Student: What is the starting design, and how does it sit? The design is an antibody Fv against an archaeal OB domain-containing protein.

Target: MIQIKISELSVGSSDVSIEGTVAEKGEVREVNTRFGSKKVCDFTIEDDSGKIKFSLWEEAIETAKEGDKVSVAGAYVTEWNGTLQLNIPRNGTFEVKK

Starting Fv: VH: QVQLQESGPGLVKPSETLSLTCTVSGGSVDSYREDWGWIRQPPGKGLEWIGSIYNAEETLYNPSLKSRVTISVDTSKNQFSLKMNSMTAADTAVYYCARMVWFFNRETYKILGAAIDYWGQGTLVTVSS VL: QSALTQPPSVSGAPGQRVAISCTGSSANIEDPDGVHWYQQLPRTAPKLLIYGANKRHSGVPDRFSGSQSGTSASLVITGLQPEDEADYFCQSWDDSLKADVFGTGTKVTVL

This is the structural model for those sequences.
Amino acid sequence: MIQIKISELSVGSSDVSIEGTVAEKGEVREVNTRFGSKKVCDFTIEDDSGKIKFSLWEEAIETAKEGDKVSVAGAYVTEWNGTLQLNIPRNGTFEVKK
Amino acid sequence: QVQLQESGPGLVKPSETLSLTCTVSGGSVDSYREDWGWIRQPPGKGLEWIGSIYNAEETLYNPSLKSRVTISVDTSKNQFSLKMNSMTAADTAVYYCARMVWFFNRETYKILGAAIDYWGQGTLVTVSS
Amino acid sequence: QSALTQPPSVSGAPGQRVAISCTGSSANIEDPDGVHWYQQLPRTAPKLLIYGANKRHSGVPDRFSGSQSGTSASLVITGLQPEDEADYFCQSWDDSLKADVFGTGTKVTVL
Repeated sequence: MIQIKISELSVGSSDVSIEGTVAEKGEVREVNTRFGSKKVCDFTIEDDSGKIKFSLWEEAIETAKEGDKVSVAGAYVTEWNGTLQLNIPRNGTFEVKK
Repeated sequence: QVQLQESGPGLVKPSETLSLTCTVSGGSVDSYREDWGWIRQPPGKGLEWIGSIYNAEETLYNPSLKSRVTISVDTSKNQFSLKMNSMTAADTAVYYCARMVWFFNRETYKILGAAIDYWGQGTLVTVSS
Repeated sequence: QSALTQPPSVSGAPGQRVAISCTGSSANIEDPDGVHWYQQLPRTAPKLLIYGANKRHSGVPDRFSGSQSGTSASLVITGLQPEDEADYFCQSWDDSLKADVFGTGTKVTVL
């Protein structure tokens, strides 16, 4: 698993590791999905190379706040409307560092 | 680069149960923004969604097939499976496993539906005595 | 079983424009951005072409475009090429059925 800077991410990047700081925690929202209502919250992680948006879902939302230093492993990158998004699957790791 | 690969028997006798497995690489079967599904296509005909599973536990089935279908996940092998009971000749089809990705509009906080961004290669299942 | 109607076939010469309609009901197409399109080349699995009514999947040429209005959606191919000869399917979620539904399929023939 390769530690990588945010600016190096591209569509289709998988099994990536990054470290950064939570620059922004958005509002917790409920969205209706085909499997019922789910909670989602958008975050922004930044490092010295850039920023990337990501969403945490359900119980994972409460693990992080603005200013937290975080480590992400096992993530993958998708694109929506030309904007890259980091996705942290349940089996990936998202950890808040001390 | 997610890859999906179906495996299972190509021939099933009438009234017996079909069991297919999809092995996923390059992604995880229990994620929060997608579900994992089965689609079938009878020879020379259109596509039919069979059902999906979300987060390794929540299932959603096509109502026309619901009484005969079970979809499950083995997270340790990164696989999901289809079990379909009481097979008949009308069930002869190519069966595809699929990743169904939720498209999420961050301006409206609205799910734009689920599209299939990765398909398996498909496996022909023939129901014959 | 399908709740979405497509013409069985359309054709055009190389370089021309073809359009494929996908007609449904308020239970399935009325969500703006809820229609997806797939290309199926002979003897292959389908591939995602257009999602969310008008967004091209990664690697799809810009001669493919989509739109949606009311209970209808449309896929347009401009600059038609021989490799575009394939079957095309629309798809949406049908909230009345609680099921994903596909269109009946359209064969595109390049003359």

Tutor: Every structure and every effect on binding here is computed, not measured. Numbering runs sequentially along each chain. Heavy-chain CDR-H1 lies against target W57, P89 and R90, while CDR-H3 reaches across target V31, V40, D42 and W80. Both chains meet the target loop carrying R34 and F35.

Student: What does heavy-chain R33E+A114V do? R33 touches target W57 and hydrogen-bonds to Q85 and N87; A114 meets target R34.

Tutor: It gives a predicted gain and becomes the working design. E33 keeps W57 but drops the hydrogen bonds, and V114 stays against R34. Valine may fill that space better, though the contacts offer no clear explanation.

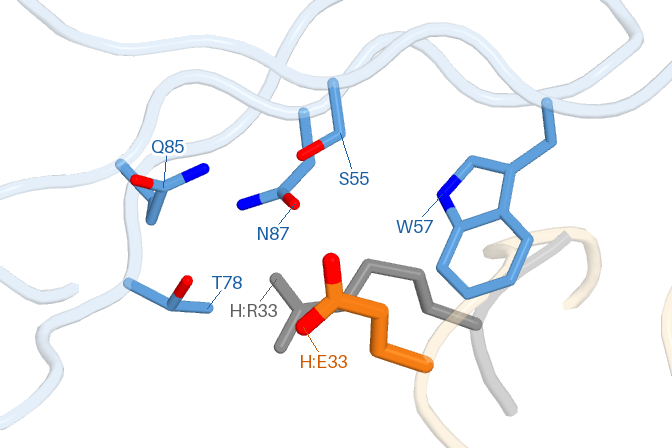
Heavy-chain R33E near target W57, Q85 and N87, with the old side chain gray, the new one orange and target residues blue. In every panel, a dashed line is a polar contact in that particular model; only those that persist from model to model count as bonds in the text.

Student: And heavy-chain Y32K+Y109N? Y32 rests on target W57 and R90; Y109 covers target R29, V31 and V40 and hydrogen-bonds to D42.

Tutor: Predicted binding is far weaker, with no reliable placement of the antibody. Losing both rings probably removes much packing, and lysine may repel target R90.

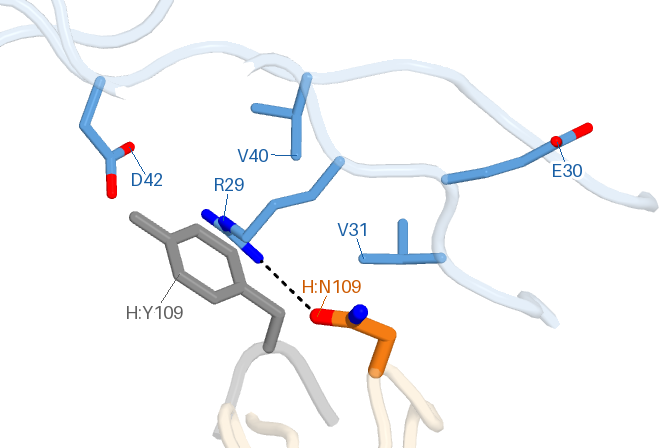
Heavy-chain Y109N with target R29, V31, V40 and D42.

Student: In heavy-chain F104V+I111S, both original residues touch target V31. F104 also bonds to target W80 through backbone, and I111 meets target T33.

Tutor: That mutant ranks lower. V104 still reaches V31, but S111 only grazes target N32. Smaller side chains likely leave this nonpolar patch poorly covered.

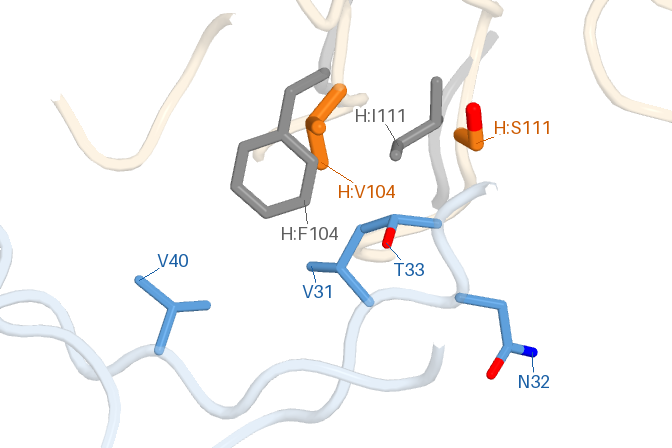
Heavy-chain F104V+I111S with target V31, N32, T33 and V40.

Student: What about heavy-chain R106M+Y109F plus light-chain D100H? R106 forms a salt bridge with target D42 and a hydrogen bond with S55. Y109 also bonds to D42, and D100 pairs with target R34.

Tutor: The predicted loss is large, and no dependable pose emerges. Both polar partners of D42 disappear along with a charge facing R34, any of which could matter.

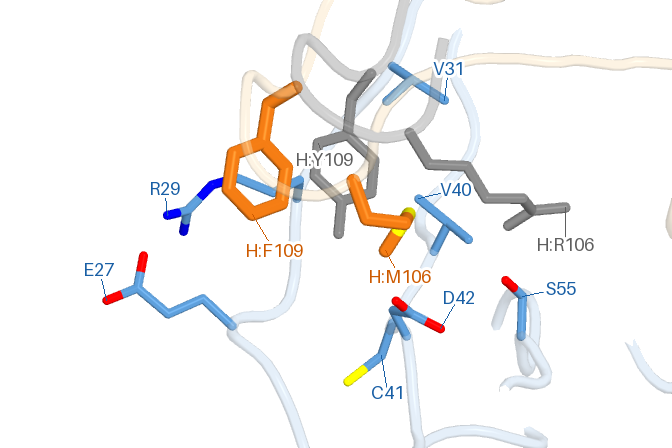
Heavy-chain R106M+Y109F with target R29, V40, D42 and S55.

Student: How does heavy-chain Y32W+D35L+Y109L fare? Y32 lies on target W57 and R90, D35 pairs with target R34 and touches F35, and Y109 spans target R29 to D42.

Tutor: It is a poorer predicted binder. W32 adds target E58, but L35 loses the salt bridge and L109 loses D42. Nonpolar replacements seem ill suited to these charged partners, even though light-chain D33 now pairs with R34.

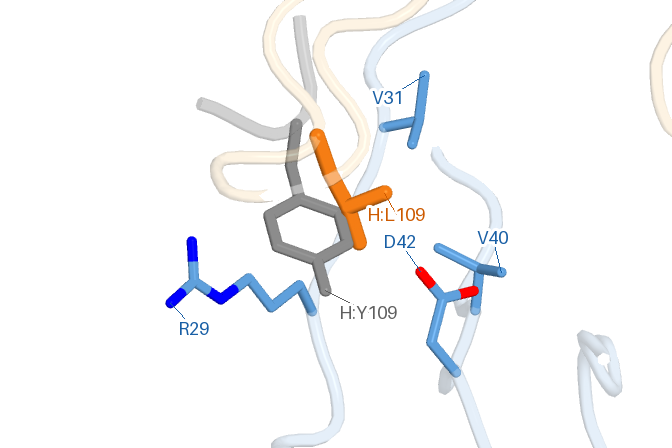
Heavy-chain Y109L with target R29, V31, V40 and D42.

Student: What of heavy-chain R106Q+Y109L, replacing both residues that bond to target D42?

Tutor: It ranks far lower, and its position on the target is uncertain. Y109L kept a pose in the previous mutant, which suggests that also removing the arginine's charge is especially costly.

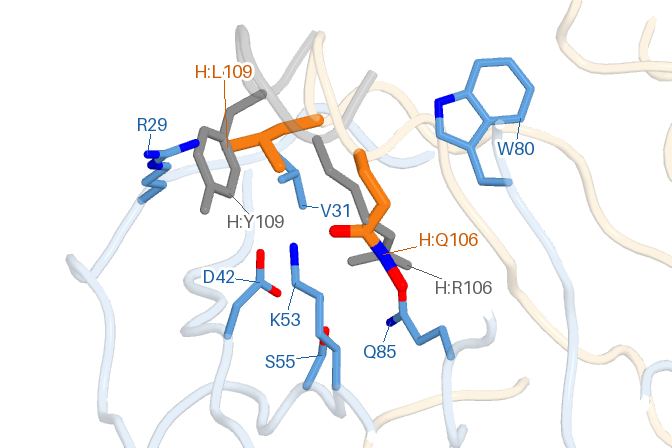
Heavy-chain R106Q+Y109L with target V31, D42, S55 and Q85.

Student: And heavy-chain S52R+V114P? S52 just brushes target R34 and F35, while V114 sits against R34.

Tutor: This is predicted to impair binding severely, leaving no trustworthy pose. Arginine could crowd and repel R34, and proline could distort CDR-H3.

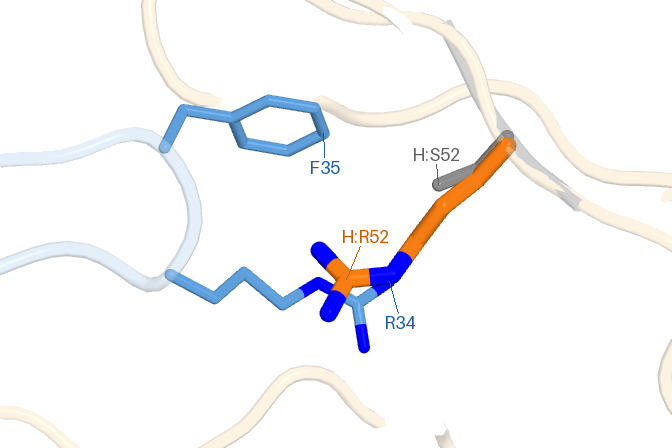
Heavy-chain S52R, overlaid on the earlier design's pose, with target R34 and F35.

Student: Heavy-chain E57 in CDR-H2 has a salt bridge to target R90. What happens with E57S?

Tutor: Predicted binding is about the same, and the working design stays. S57 makes no consistent contact, so that bridge appears dispensable, perhaps because water competes for it.

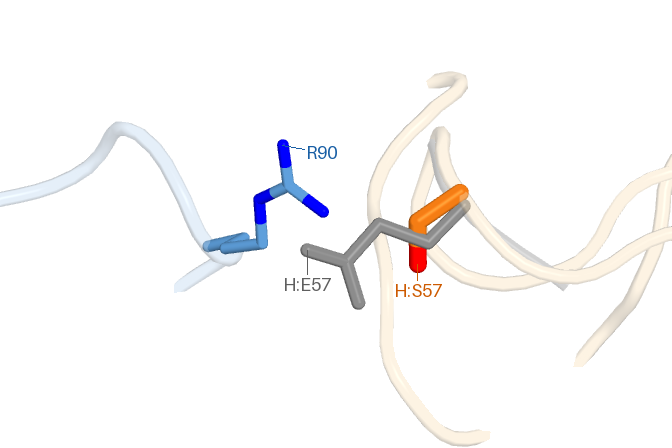
Heavy-chain E57S with target R90.

Student: What about heavy-chain Y32L+E33W? Both original residues touch target W57, and Y32 also reaches target R90.

Tutor: The result is a predicted loss. W33 adds target V40 and S55 and a hydrogen bond to N87, but L32 gives up R90. Heavy-chain V114 also leaves target R34, so the bulky tryptophan may gain contacts by disturbing the fit elsewhere.

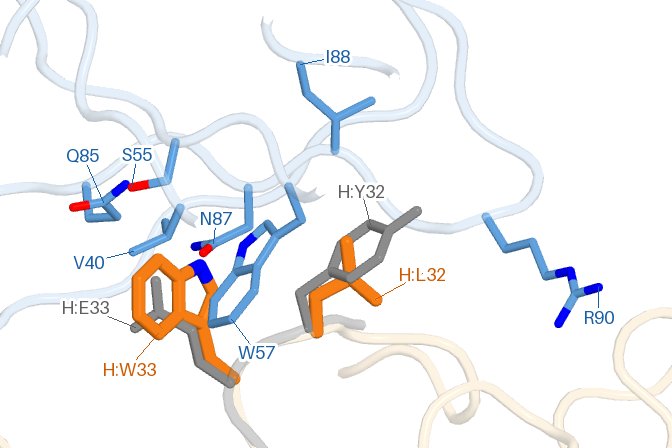
Heavy-chain Y32L+E33W with target V40, S55, W57, N87 and R90.

Student: And heavy-chain R106L alone? The arginine bonds to target D42 and S55 and leans on W80 and Q85.

Tutor: Predicted binding is weaker. L106 retains only W80. This isolates the position and suggests that arginine's reach, charge and hydrogen bonding suit the site.

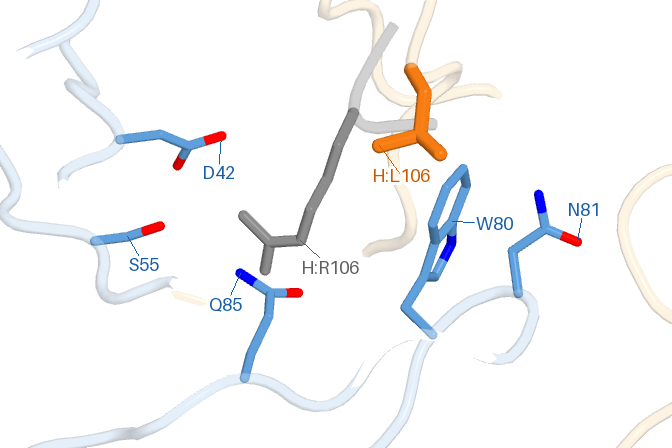
Heavy-chain R106L with target D42, S55, W80 and Q85.

Student: Heavy-chain S31 touches and hydrogen-bonds to target Y76. What does S31G do?

Tutor: It ranks higher and becomes the working design. G31 only skims target Y76 and P89, but heavy-chain N55 gains hydrogen bonds and packing with target R90. Glycine's small size or flexibility may let the neighbouring loops settle more favorably.

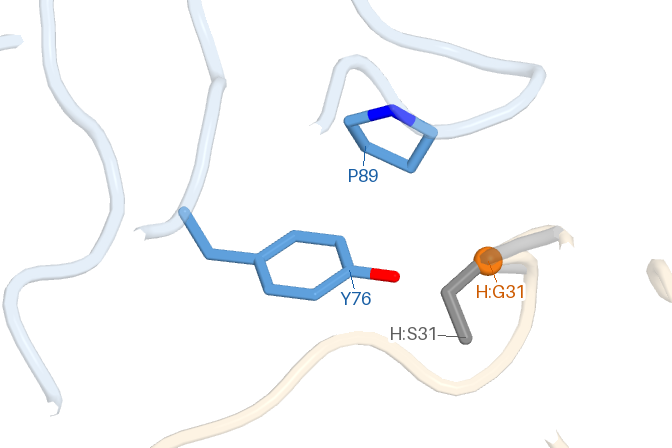
Heavy-chain S31G with target Y76 and P89.

Student: How about heavy-chain F104H? The phenylalanine has target V31 and the backbone bond with target W80.

Tutor: That is predicted to impair binding. H104 hardly reaches target R29 and W80, and heavy-chain R106 loses its bond to target S55. A smaller, more polar ring probably suits V31 less well.

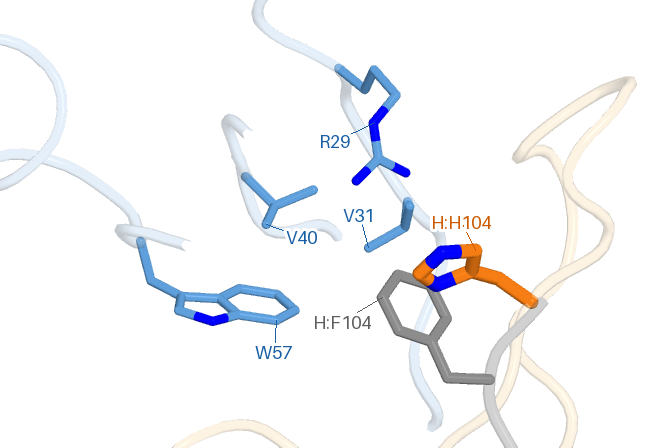
Heavy-chain F104H with target R29, V31, V40 and W57.

Student: And heavy-chain D30L+L112Y plus light-chain D33F? D30 touches and hydrogen-bonds to target R90 and N91; the other two have no consistent contact.

Tutor: This mutant is a better predicted binder and takes over as the working design. L30 keeps the packing and the backbone bond to R90, while Y112 merely grazes target W80. Light-chain F33 now lies against target N32, T33 and R34. That added surface is a plausible cause, but the edits cannot be credited separately.

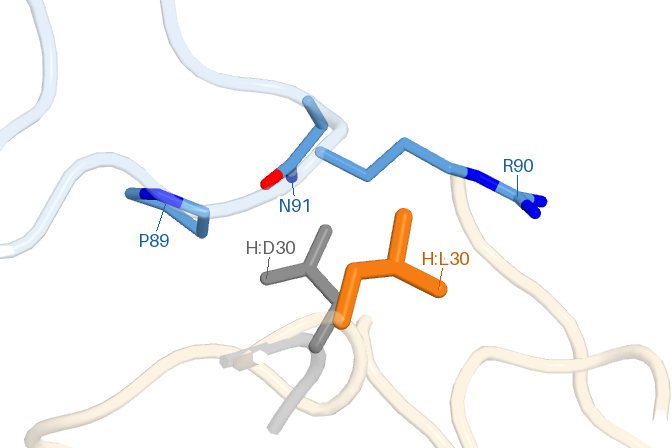
Heavy-chain D30L with target P89, R90 and N91.

Student: What does heavy-chain Y32F+N105M+R106M give? Y32 covers target W57, P89 and R90, N105 touches target W80, and R106 bonds to target D42 and S55.

Tutor: It ranks lower. F32 and M105 keep the same partners. M106 lies along target D42, K53, F54, S55 and Q85 without the polar bonds, so packing apparently cannot replace them.

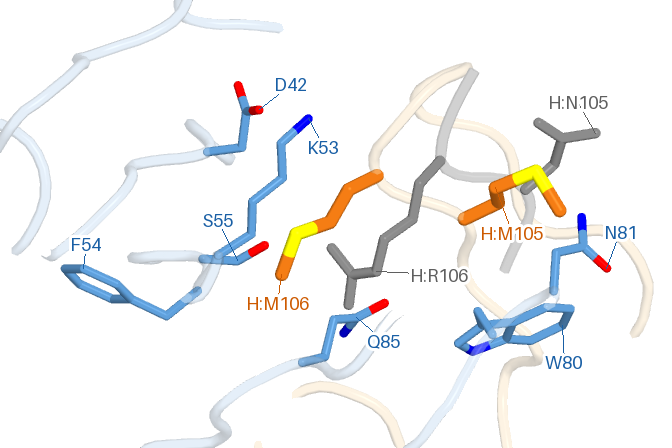
Heavy-chain N105M+R106M with target D42, K53, S55, W80 and Q85.

Student: And heavy-chain E33Y+M100R+V114A? E33 meets target W57, M100 brushes target R34, and V114 rests against it.

Tutor: Here there is a predicted loss. Y33 keeps W57, R100 grazes target F35, and A114 loses steady contact. Heavy-chain D35 also loses its bridge to R34, hinting that an added positive charge or a smaller neighbour unsettles that site.

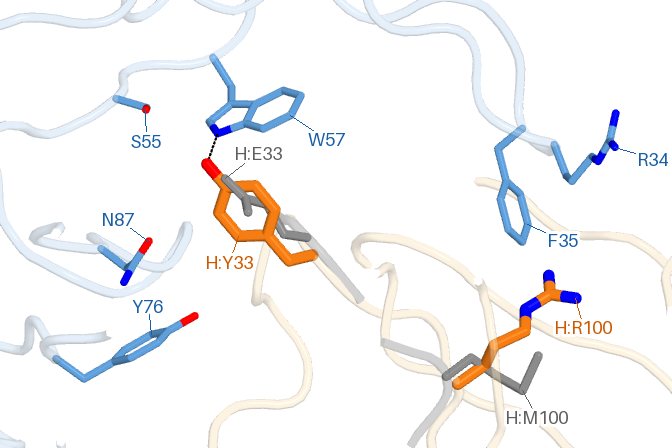
Heavy-chain E33Y+M100R with target R34, F35 and W57.

Student: Light-chain D31 has no regular contact with the target. What about D31S?

Tutor: The ranking is essentially unchanged, so the edit is not kept. S31 also stays clear of the target, which probably explains it.

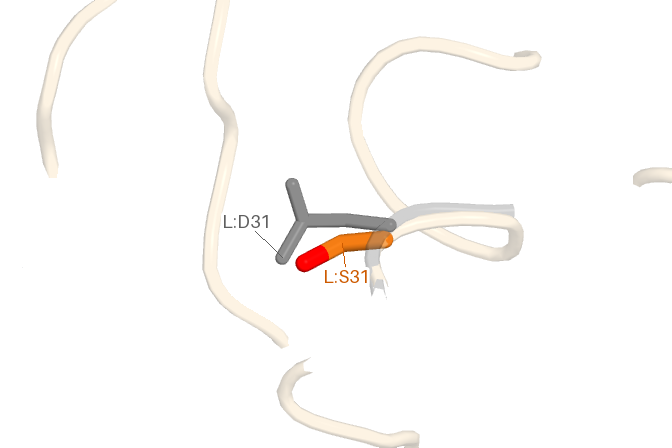
Light-chain D31S, with no target residue close enough to draw.

Student: What happens with heavy-chain E34D+D35Q? E34 skims target Y76, while D35 pairs with target R34 and touches F35.

Tutor: Predicted binding is much weaker. D34 makes no steady contact, Q35 keeps F35 but loses the salt bridge, and light-chain F33 leaves target N32. The missing charge is a likely cause, though shortening residue 34 could also alter the loop.

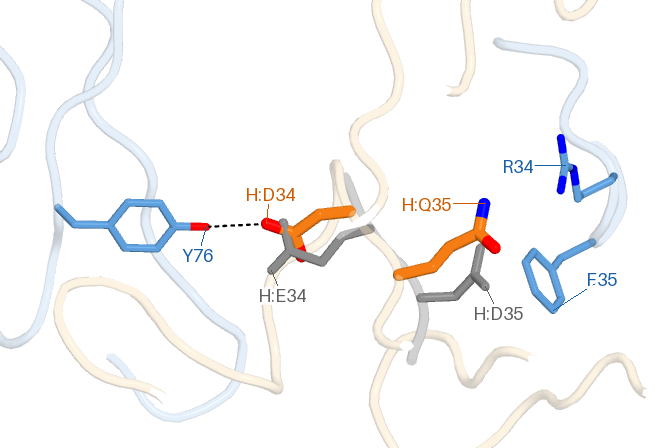
Heavy-chain E34D+D35Q with target R34, F35 and Y76.

Student: Which design is best overall?

Tutor: The one carrying heavy-chain D30L+S31G+R33E+L112Y+A114V plus light-chain D33F. Its predicted binding is far stronger than the starting design's, and its modelled interface is confident.

Final Fv: VH: QVQLQESGPGLVKPSETLSLTCTVSGGSVLGYEEDWGWIRQPPGKGLEWIGSIYNAEETLYNPSLKSRVTISVDTSKNQFSLKMNSMTAADTAVYYCARMVWFFNRETYKIYGVAIDYWGQGTLVTVSS VL: QSALTQPPSVSGAPGQRVAISCTGSSANIEDPFGVHWYQQLPRTAPKLLIYGANKRHSGVPDRFSGSQSGTSASLVITGLQPEDEADYFCQSWDDSLKADVFGTGTKVTVL

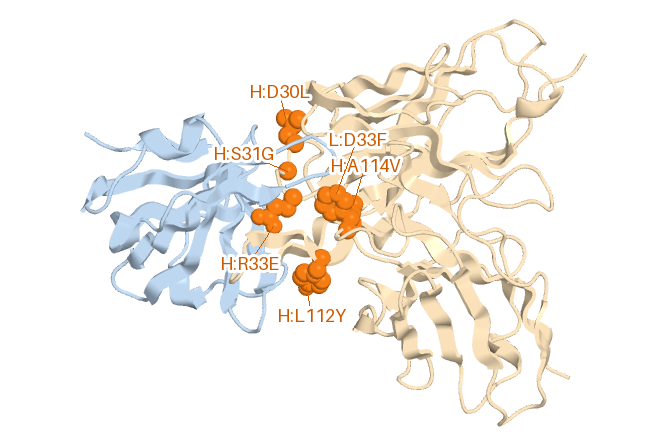
The final complex, with the target pale blue, the binder pale orange and side chains that differ from the start as orange spheres.

Student: So what does this target want from a binder?

Tutor: The predictions favor charged and polar partners at two sites. Target D42 is best served by heavy-chain R106, with Y109 alongside. Target R34 suits the acidic heavy-chain D35 and light-chain D100, surrounded by heavy-chain V114 and light-chain F33 and W93, though that evidence comes from combined edits.

They also favor large nonpolar side chains, heavy-chain F104 and I111, over target V31. Near target W57, P89 and R90, they favor glycine at heavy-chain 31, and the best design keeps Y32 beside it. The salt bridge from heavy-chain E57 appears optional.

The changes to avoid are removing the partners of target D42, neutralizing the acids or adding arginine near target R34, and shrinking the side chains over target V31 or making them polar.